# Reshaping a nanobody against a bacterial calcium-binding protein

The target is a calcium-binding protein from Gammaproteobacteria, or possibly one domain of it. The site is a largely helical surface with charged and aromatic side chains, plus neighboring loops. Our binder is a 118-residue nanobody.

Target sequence: MLTQFQIKKLTKIFNCYDFDNSGFLEKYDFTRRSERRYEIAGWDPNSAQAKELESLNMQHWEAFSHYADSNSDGKITLKEWLAVFDSQISGKPVAFDSFPLHLQHFFEAILKSLDADGSGDYSYFEYAQLLKNFGTYDDATVKSLFDKMDINGDGEFSLDEMKHAFAEFYMSDDLNAPGNLVFGPLE

Starting nanobody: QVQLQESGGGLVQAGGSLRLSCAASAAVSSVYYVGWYRQAPGKERAAAAAAIGGDPINAADSVKGRFTISRDNAKNTVYLQMNSLKPEDTAVYYCAARWDRRSGKYYWGQGTQVTVSS

Computed backbone of the complex, before any changes:
Amino acid sequence: MLTQFQIKKLTKIFNCYDFDNSGFLEKYDFTRRSERRYEIAGWDPNSAQAKELESLNMQHWEAFSHYADSNSDGKITLKEWLAVFDSQISGKPVAFDSFPLHLQHFFEAILKSLDADGSGDYSYFEYAQLLKNFGTYDDATVKSLFDKMDINGDGEFSLDEMKHAFAEFYMSDDLNAPGNLVFGPLE
Amino acid sequence: QVQLQESGGGLVQAGGSLRLSCAASAAVSSVYYVGWYRQAPGKERAAAAAAIGGDPINAADSVKGRFTISRDNAKNTVYLQMNSLKPEDTAVYYCAARWDRRSGKYYWGQGTQVTVSS
Repeated sequence: MLTQFQIKKLTKIFNCYDFDNSGFLEKYDFTRRSERRYEIAGWDPNSAQAKELESLNMQHWEAFSHYADSNSDGKITLKEWLAVFDSQISGKPVAFDSFPLHLQHFFEAILKSLDADGSGDYSYFEYAQLLKNFGTYDDATVKSLFDKMDINGDGEFSLDEMKHAFAEFYMSDDLNAPGNLVFGPLE
Repeated sequence: QVQLQESGGGLVQAGGSLRLSCAASAAVSSVYYVGWYRQAPGKERAAAAAAIGGDPINAADSVKGRFTISRDNAKNTVYLQMNSLKPEDTAVYYCAARWDRRSGKYYWGQGTQVTVSS
């Protein structure tokens, strides 16, 4: 059973996907995120990296709609969105490996797309690029969020730190978990 | 069917400026995404500057503060202002645009050569 805090966080992601405020998620809400992602990254849309991201977003839509779109009308309501997460992550340990494989693969692809130099570490610049997919935030806000999540204070995130922050966002009921802010302020 | 046509390329000395133009056959006031891409010899094509809904979203570190994207809706033209040019900016420059928020259909120009001599 999802808590009210978990519902609040998951509703933020639903609203980020629902760019036209229709109240439903449809296939092109997912494909538009691919286009936005590689447009922000500056990739050629015909590049191998862009095509890989498109494929993974389409797999993500297909997996989600398989579980959520009970009447097969190509639309996922907020209630259906929350029900899928309640069934798939509720009661599991707060860890990246607790995600179903389709989400693990999708999140790994997102993180790969943000790693501009292939180092496996994420700078302030790369984190700022991630946040552009979730809202408009001033530089002071982005810096504050980055500093709160940079646990070892070295000015970069590791891949494992980002994966854990994603797990905290989706799964944690702890109001003080640093990952609660990985996709920007909650309100 | 949208057509894009670049112009304004050429030879320029290092430290100089150029403005590239991209004339469109459809209204640029309704364009969703505009990107200026460049491809240097032996390198992959990548965006130097881009905008979504008129708001800049990309400035590669190598061009940060030197390149500015803009548009003139009355002339159906998008611009790339390039200042403080360096030999490393030598490339073929392409404009690319997408009008439909719900499809991945990109329209491309044929490219214009920019050569920056030392």

Residues are numbered sequentially along each chain, without an antibody numbering scheme. The structures and binding effects all come from prediction, so they are plausible estimates rather than measurements.

At the start, the nanobody's CDR loops gather around the target's E35, E39 and I40, while its framework meets the target's G42, D44 and P45. Each variant is built on the current lead and compared with it.

## 1. Y33S

With Y33S in CDR1, computed binding drops sharply. The tyrosine packs against the target's E39, and with serine the complex has no reliable predicted arrangement. Serine keeps a hydroxyl but probably offers too little surface to replace the ring.

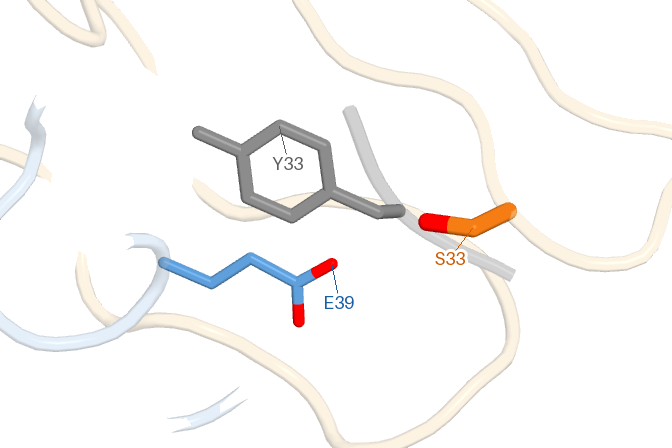
Y33S beside the target's E39, with the old side chain in gray, the new one in orange and target residues in blue. The close-ups each come from a single predicted structure, whose polar contacts are dashed; some don't hold up in repeat predictions, and the text doesn't count them.

## 2. N58Y

N58Y, in CDR2, sends computed binding up. The asparagine hydrogen-bonds to the backbone of the target's I40, whereas tyrosine lies against the target's A41 and G42. These small residues plausibly leave room for a broad ring.

Other contacts shift too. The nanobody's Y32 now packs on the target's R32, and its R102 forms a salt bridge with the target's E26. Its I57 leaves the target's I40, and its R98 replaces R101 as the positive charge near the target's R32. This variant becomes the current lead.

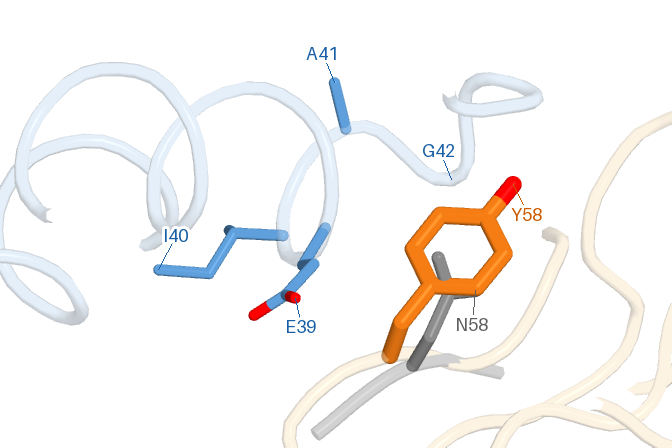
N58Y with the target's E39, I40, A41 and G42.

## 3. I57L + Y106F

Pairing I57L in CDR2 with Y106F in CDR3 brings computed binding far down. In the lead, both positions pack on the target's E39, and the tyrosine also hydrogen-bonds to it and touches the target's Y38 and P45. The variant cannot be placed with confidence. The missing hydroxyl or leucine's different branching could be responsible, but the pair does not tell us which.

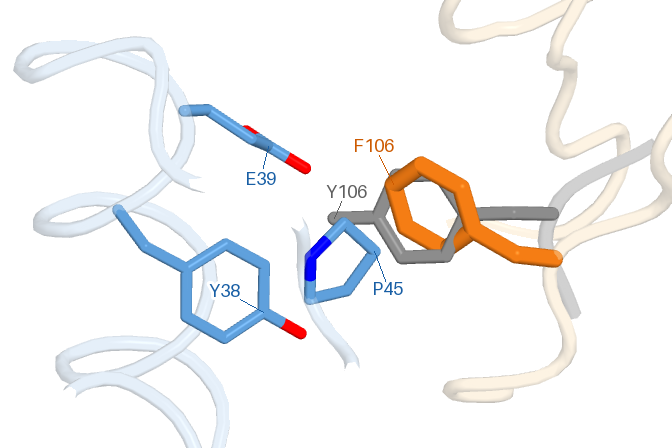
The Y106F swap with the target's Y38, E39 and P45.

## 4. R101L + G104S

Computed binding rises with R101L + G104S, both in CDR3. Leucine packs on the target's F19 and R32, which arginine only grazes, and serine turns glycine's faint contact with the target's E35 into a hydrogen bond. The nanobody's Y37 also gains a hydrogen bond to the backbone of the target's W43.

Both swaps make chemical sense: one removes a positive charge beside an arginine, and the other gives a carboxylate a donor. The gain belongs to the pair, and both carry forward.

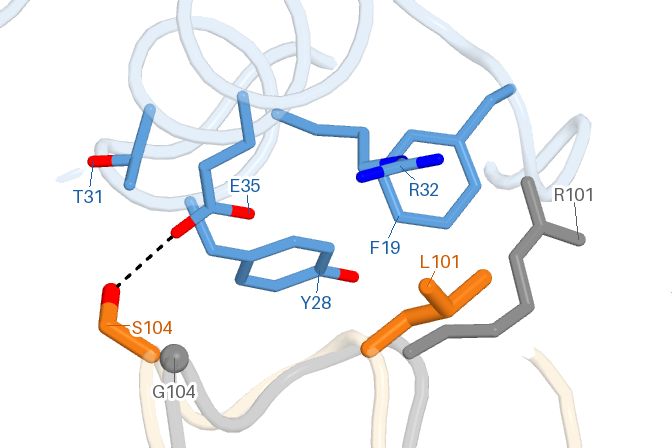
R101L + G104S with the target's F19, Y28, T31, R32 and E35.

## 5. Y58H + R98H

Y58H in CDR2 plus R98H in CDR3 produces a large fall in computed binding. H58 trades packing on the target's A41 for packing and a backbone hydrogen bond at I40, while still touching G42. H98 hydrogen-bonds to the target's E39 but gives up arginine's salt bridges to E35 and E39. Losing those may outweigh relieving the repulsion from the target's R32, though neither swap is tested alone.

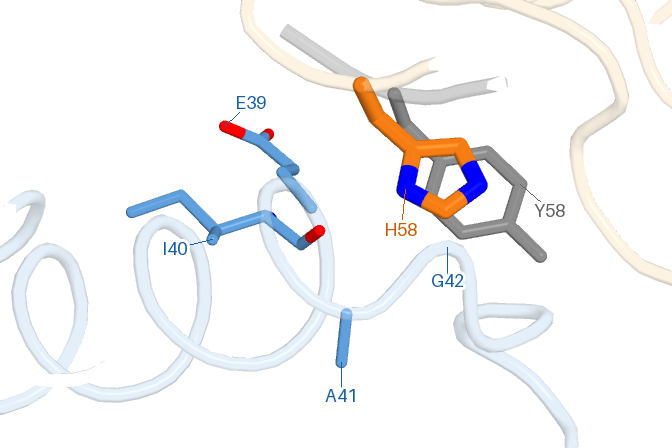
The Y58H swap with the target's E39, I40, A41 and G42.

## 6. Y33N

Y33N takes computed binding steeply down. Tyrosine's packing on the target's E39 gives way to an uncertain placement of the nanobody. A small amide, like serine, seems a poor substitute for the ring.

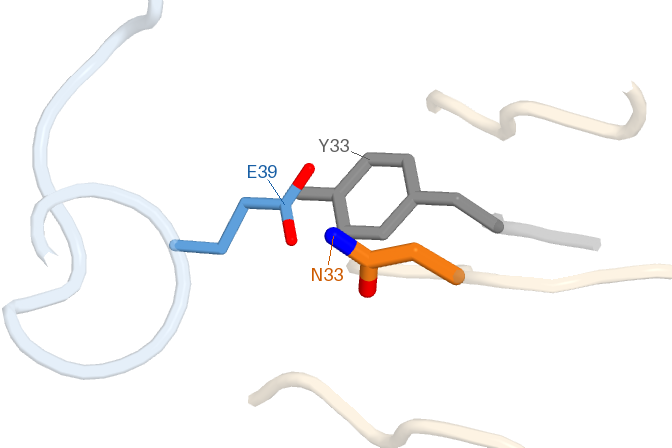
Y33N beside the target's E39.

## 7. R102N

With R102N in CDR3, computed binding falls a long way. The arginine forms salt bridges with the target's D20 and E26, and both packs on and hydrogen-bonds to its Y28. Asparagine merely brushes the target's Y28 and R32, probably because it is too short. The nanobody's Y37 also loses its backbone hydrogen bond to the target's W43.

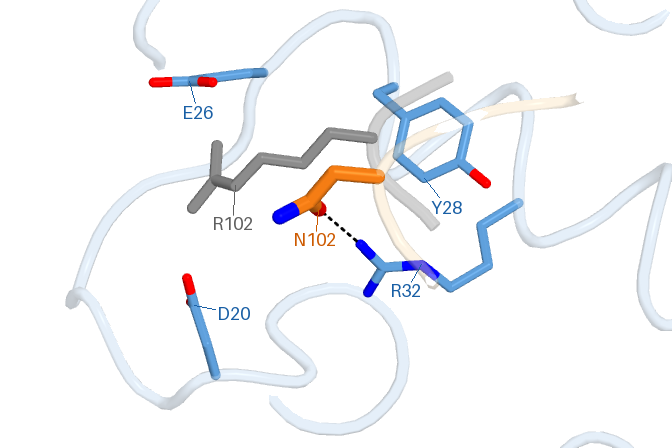
R102N with the target's D20, E26, Y28 and R32.

## 8. Y33K

Computed binding plunges with Y33K. Lysine might seem a natural partner for the target's acidic E39, yet no trustworthy pose emerges. Opposite charge on a flexible chain apparently cannot replace tyrosine's flat packing surface.

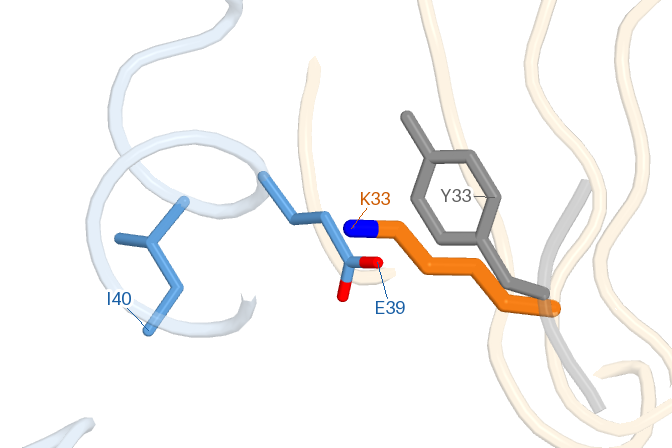
Y33K laid onto the earlier design's pose, with the target's E39 and I40.

## 9. Y106M

Y106M lowers computed binding substantially. Tyrosine packs on the target's Y38 and P45 and hydrogen-bonds to its E39, while methionine hardly reaches P45. Elsewhere, the nanobody's Y58 and R98 gain packing on the target's I40 and E35, respectively, and the hydrogen bond from its Y37 to the target's W43 disappears. Hydrophobic bulk alone seems insufficient here.

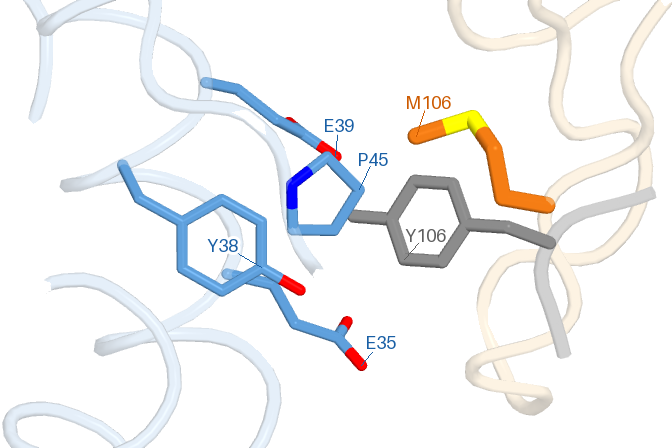
Y106M with the target's E35, Y38, E39 and P45.

## 10. I52F

I52F, in CDR2, moves computed binding up. Isoleucine only skims the target's R32, R36 and E39, but phenylalanine packs on R36, E39 and I40. The larger ring likely fills spare room against I40 and the carbon stems of the charged residues. The nanobody's I57 also gains a backbone hydrogen bond to the target's K132. This is the new lead.

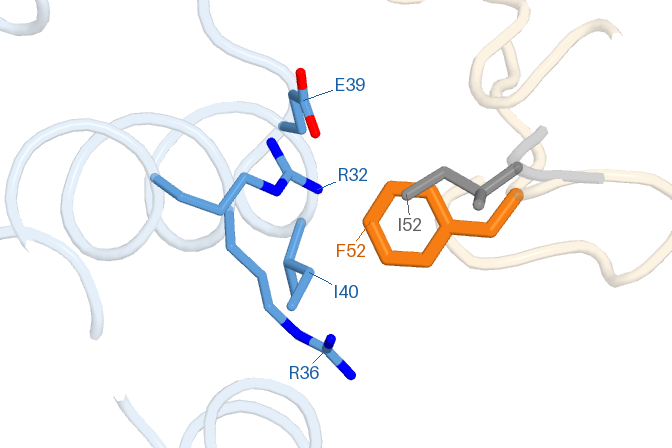
I52F with the target's R32, R36, E39 and I40.

## 11. R102N

Applied to the lead that carries F52, R102N again brings computed binding down, though less steeply. The salt bridge to the target's D20 and the packing and hydrogen bond at its Y28 fade to glancing contacts. The nanobody's R98 no longer sits close to the target's R32, but any relief from that repulsion seems too small to compensate.

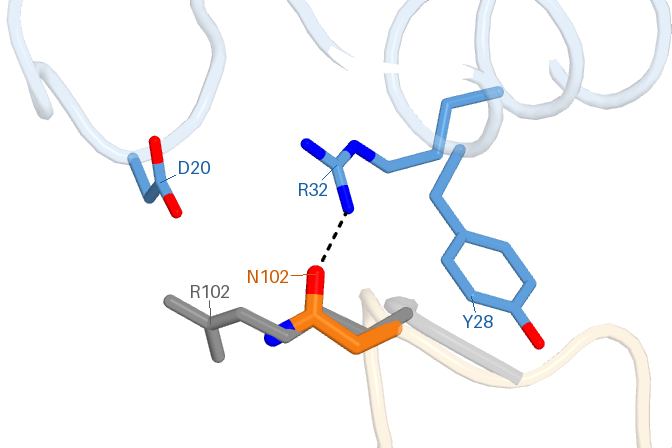
R102N with the target's D20, Y28 and R32.

## 12. R102H

R102H leaves computed binding about level. Histidine replaces the salt bridge to the target's D20 with a hydrogen bond. At the target's Y28 it keeps the packing but loses the hydrogen bond, and it adds packing on F19. This suggests that a full positive charge is optional if the side chain still engages D20 and Y28. The lead keeps arginine.

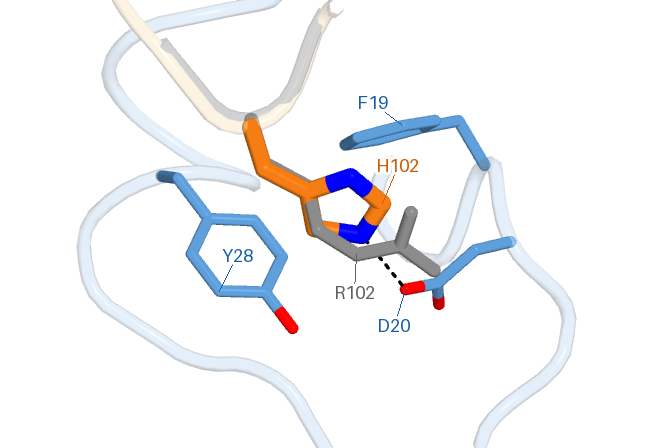
R102H with the target's F19, D20 and Y28.

## 13. Y33H

Under Y33H, computed binding goes down. Histidine still packs on the target's E39, so the contacts alone do not explain the loss. The decline is milder than with serine, asparagine or lysine on earlier leads, which fits a preference for a ring, ideally the larger one.

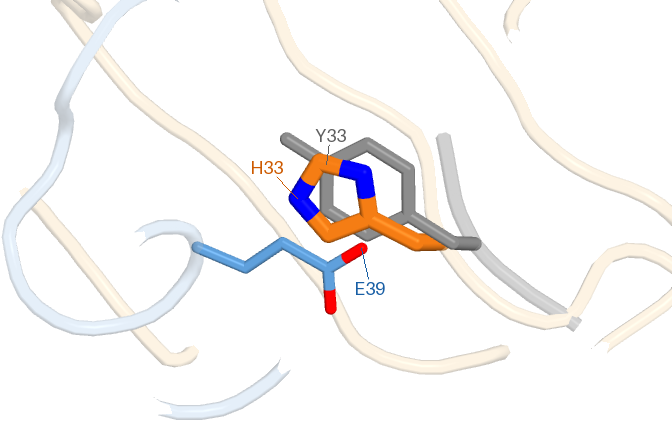
Y33H beside the target's E39.

## 14. L101R

Restoring arginine with L101R reduces computed binding. Leucine's packing on the target's R32 is replaced by a backbone hydrogen bond to its Y28. The nanobody's R98 also gains a hydrogen bond to Y28, while its R102 stops packing there and gains a salt bridge to the target's E26. Because S104 stays in place, this variant supports leucine in its own right, perhaps as an uncharged neighbor for the target's R32.

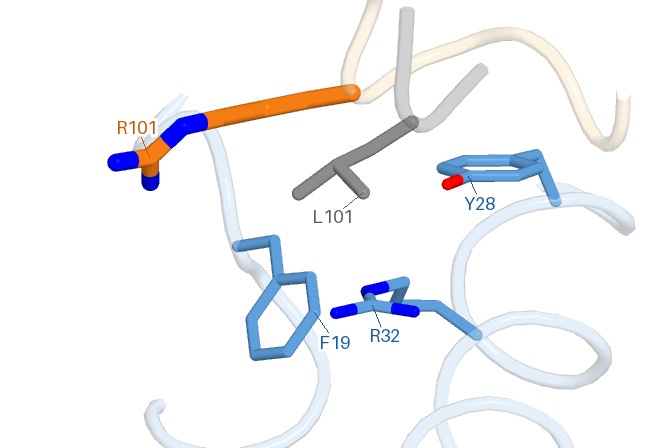
L101R with the target's F19, Y28 and R32.

## 15. Y33D

Y33D sends computed binding far down. The ring against the target's E39 is gone, and the prediction settles on no dependable pose. Aspartate probably compounds the lost packing by placing one negative charge near another.

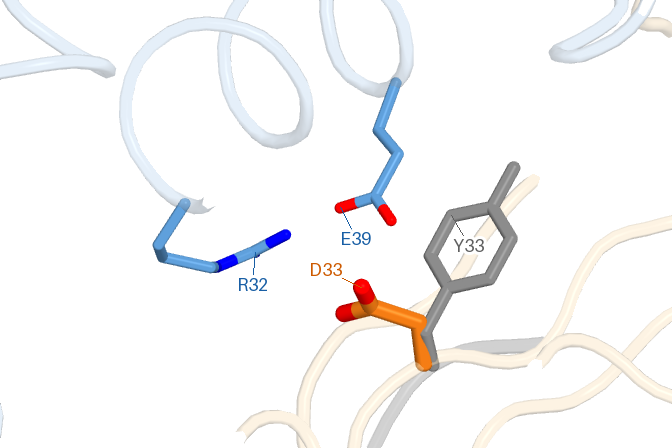
Y33D laid onto the earlier design's pose, with the target's R32 and E39.

## What the predictions favor

The best design carries I52F + N58Y + R101L + G104S. Its computed binding is far above the starting nanobody's, and its interface is confidently predicted.

Final nanobody: QVQLQESGGGLVQAGGSLRLSCAASAAVSSVYYVGWYRQAPGKERAAAAAAFGGDPIYAADSVKGRFTISRDNAKNTVYLQMNSLKPEDTAVYYCAARWDLRSSKYYWGQGTQVTVSS

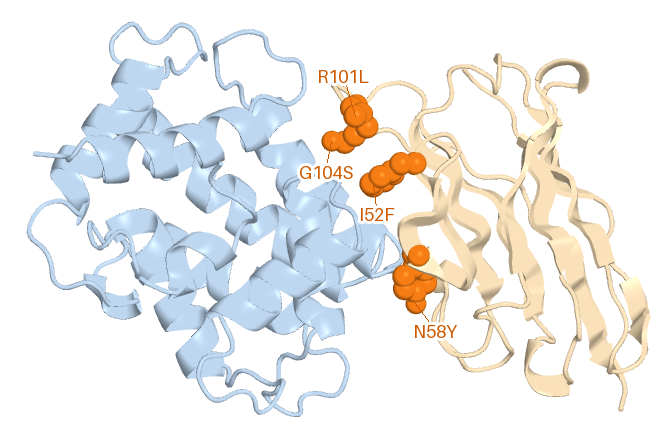
The final complex, with the target in pale blue, the nanobody in pale orange and side chains that differ from the start as orange spheres.

The target's E39 is the hub, and the predictions favor surrounding it with aromatic rings. The nanobody's Y33 packs against it, Y106 adds a hydrogen bond and reaches the target's P45, and F52 extends the packing to the target's R36 and I40. Nearby, the nanobody's Y58 covers the target's A41 and G42.

On the polar side, the best design uses R98 to bridge the target's E35 and E39, and S104 to hydrogen-bond to E35, though neither is tested alone. Position 101 favors nonpolar leucine against the target's R32, and position 102 takes arginine or histidine to engage the target's D20 and Y28. The framework's Y37, R45, A47 and W108 meet the target's loop from G42 to P45, but are never varied.

The predictions argue against replacing the nanobody's Y33, especially with a side chain lacking a ring, and against methionine at 106, asparagine at 102 and arginine at 101.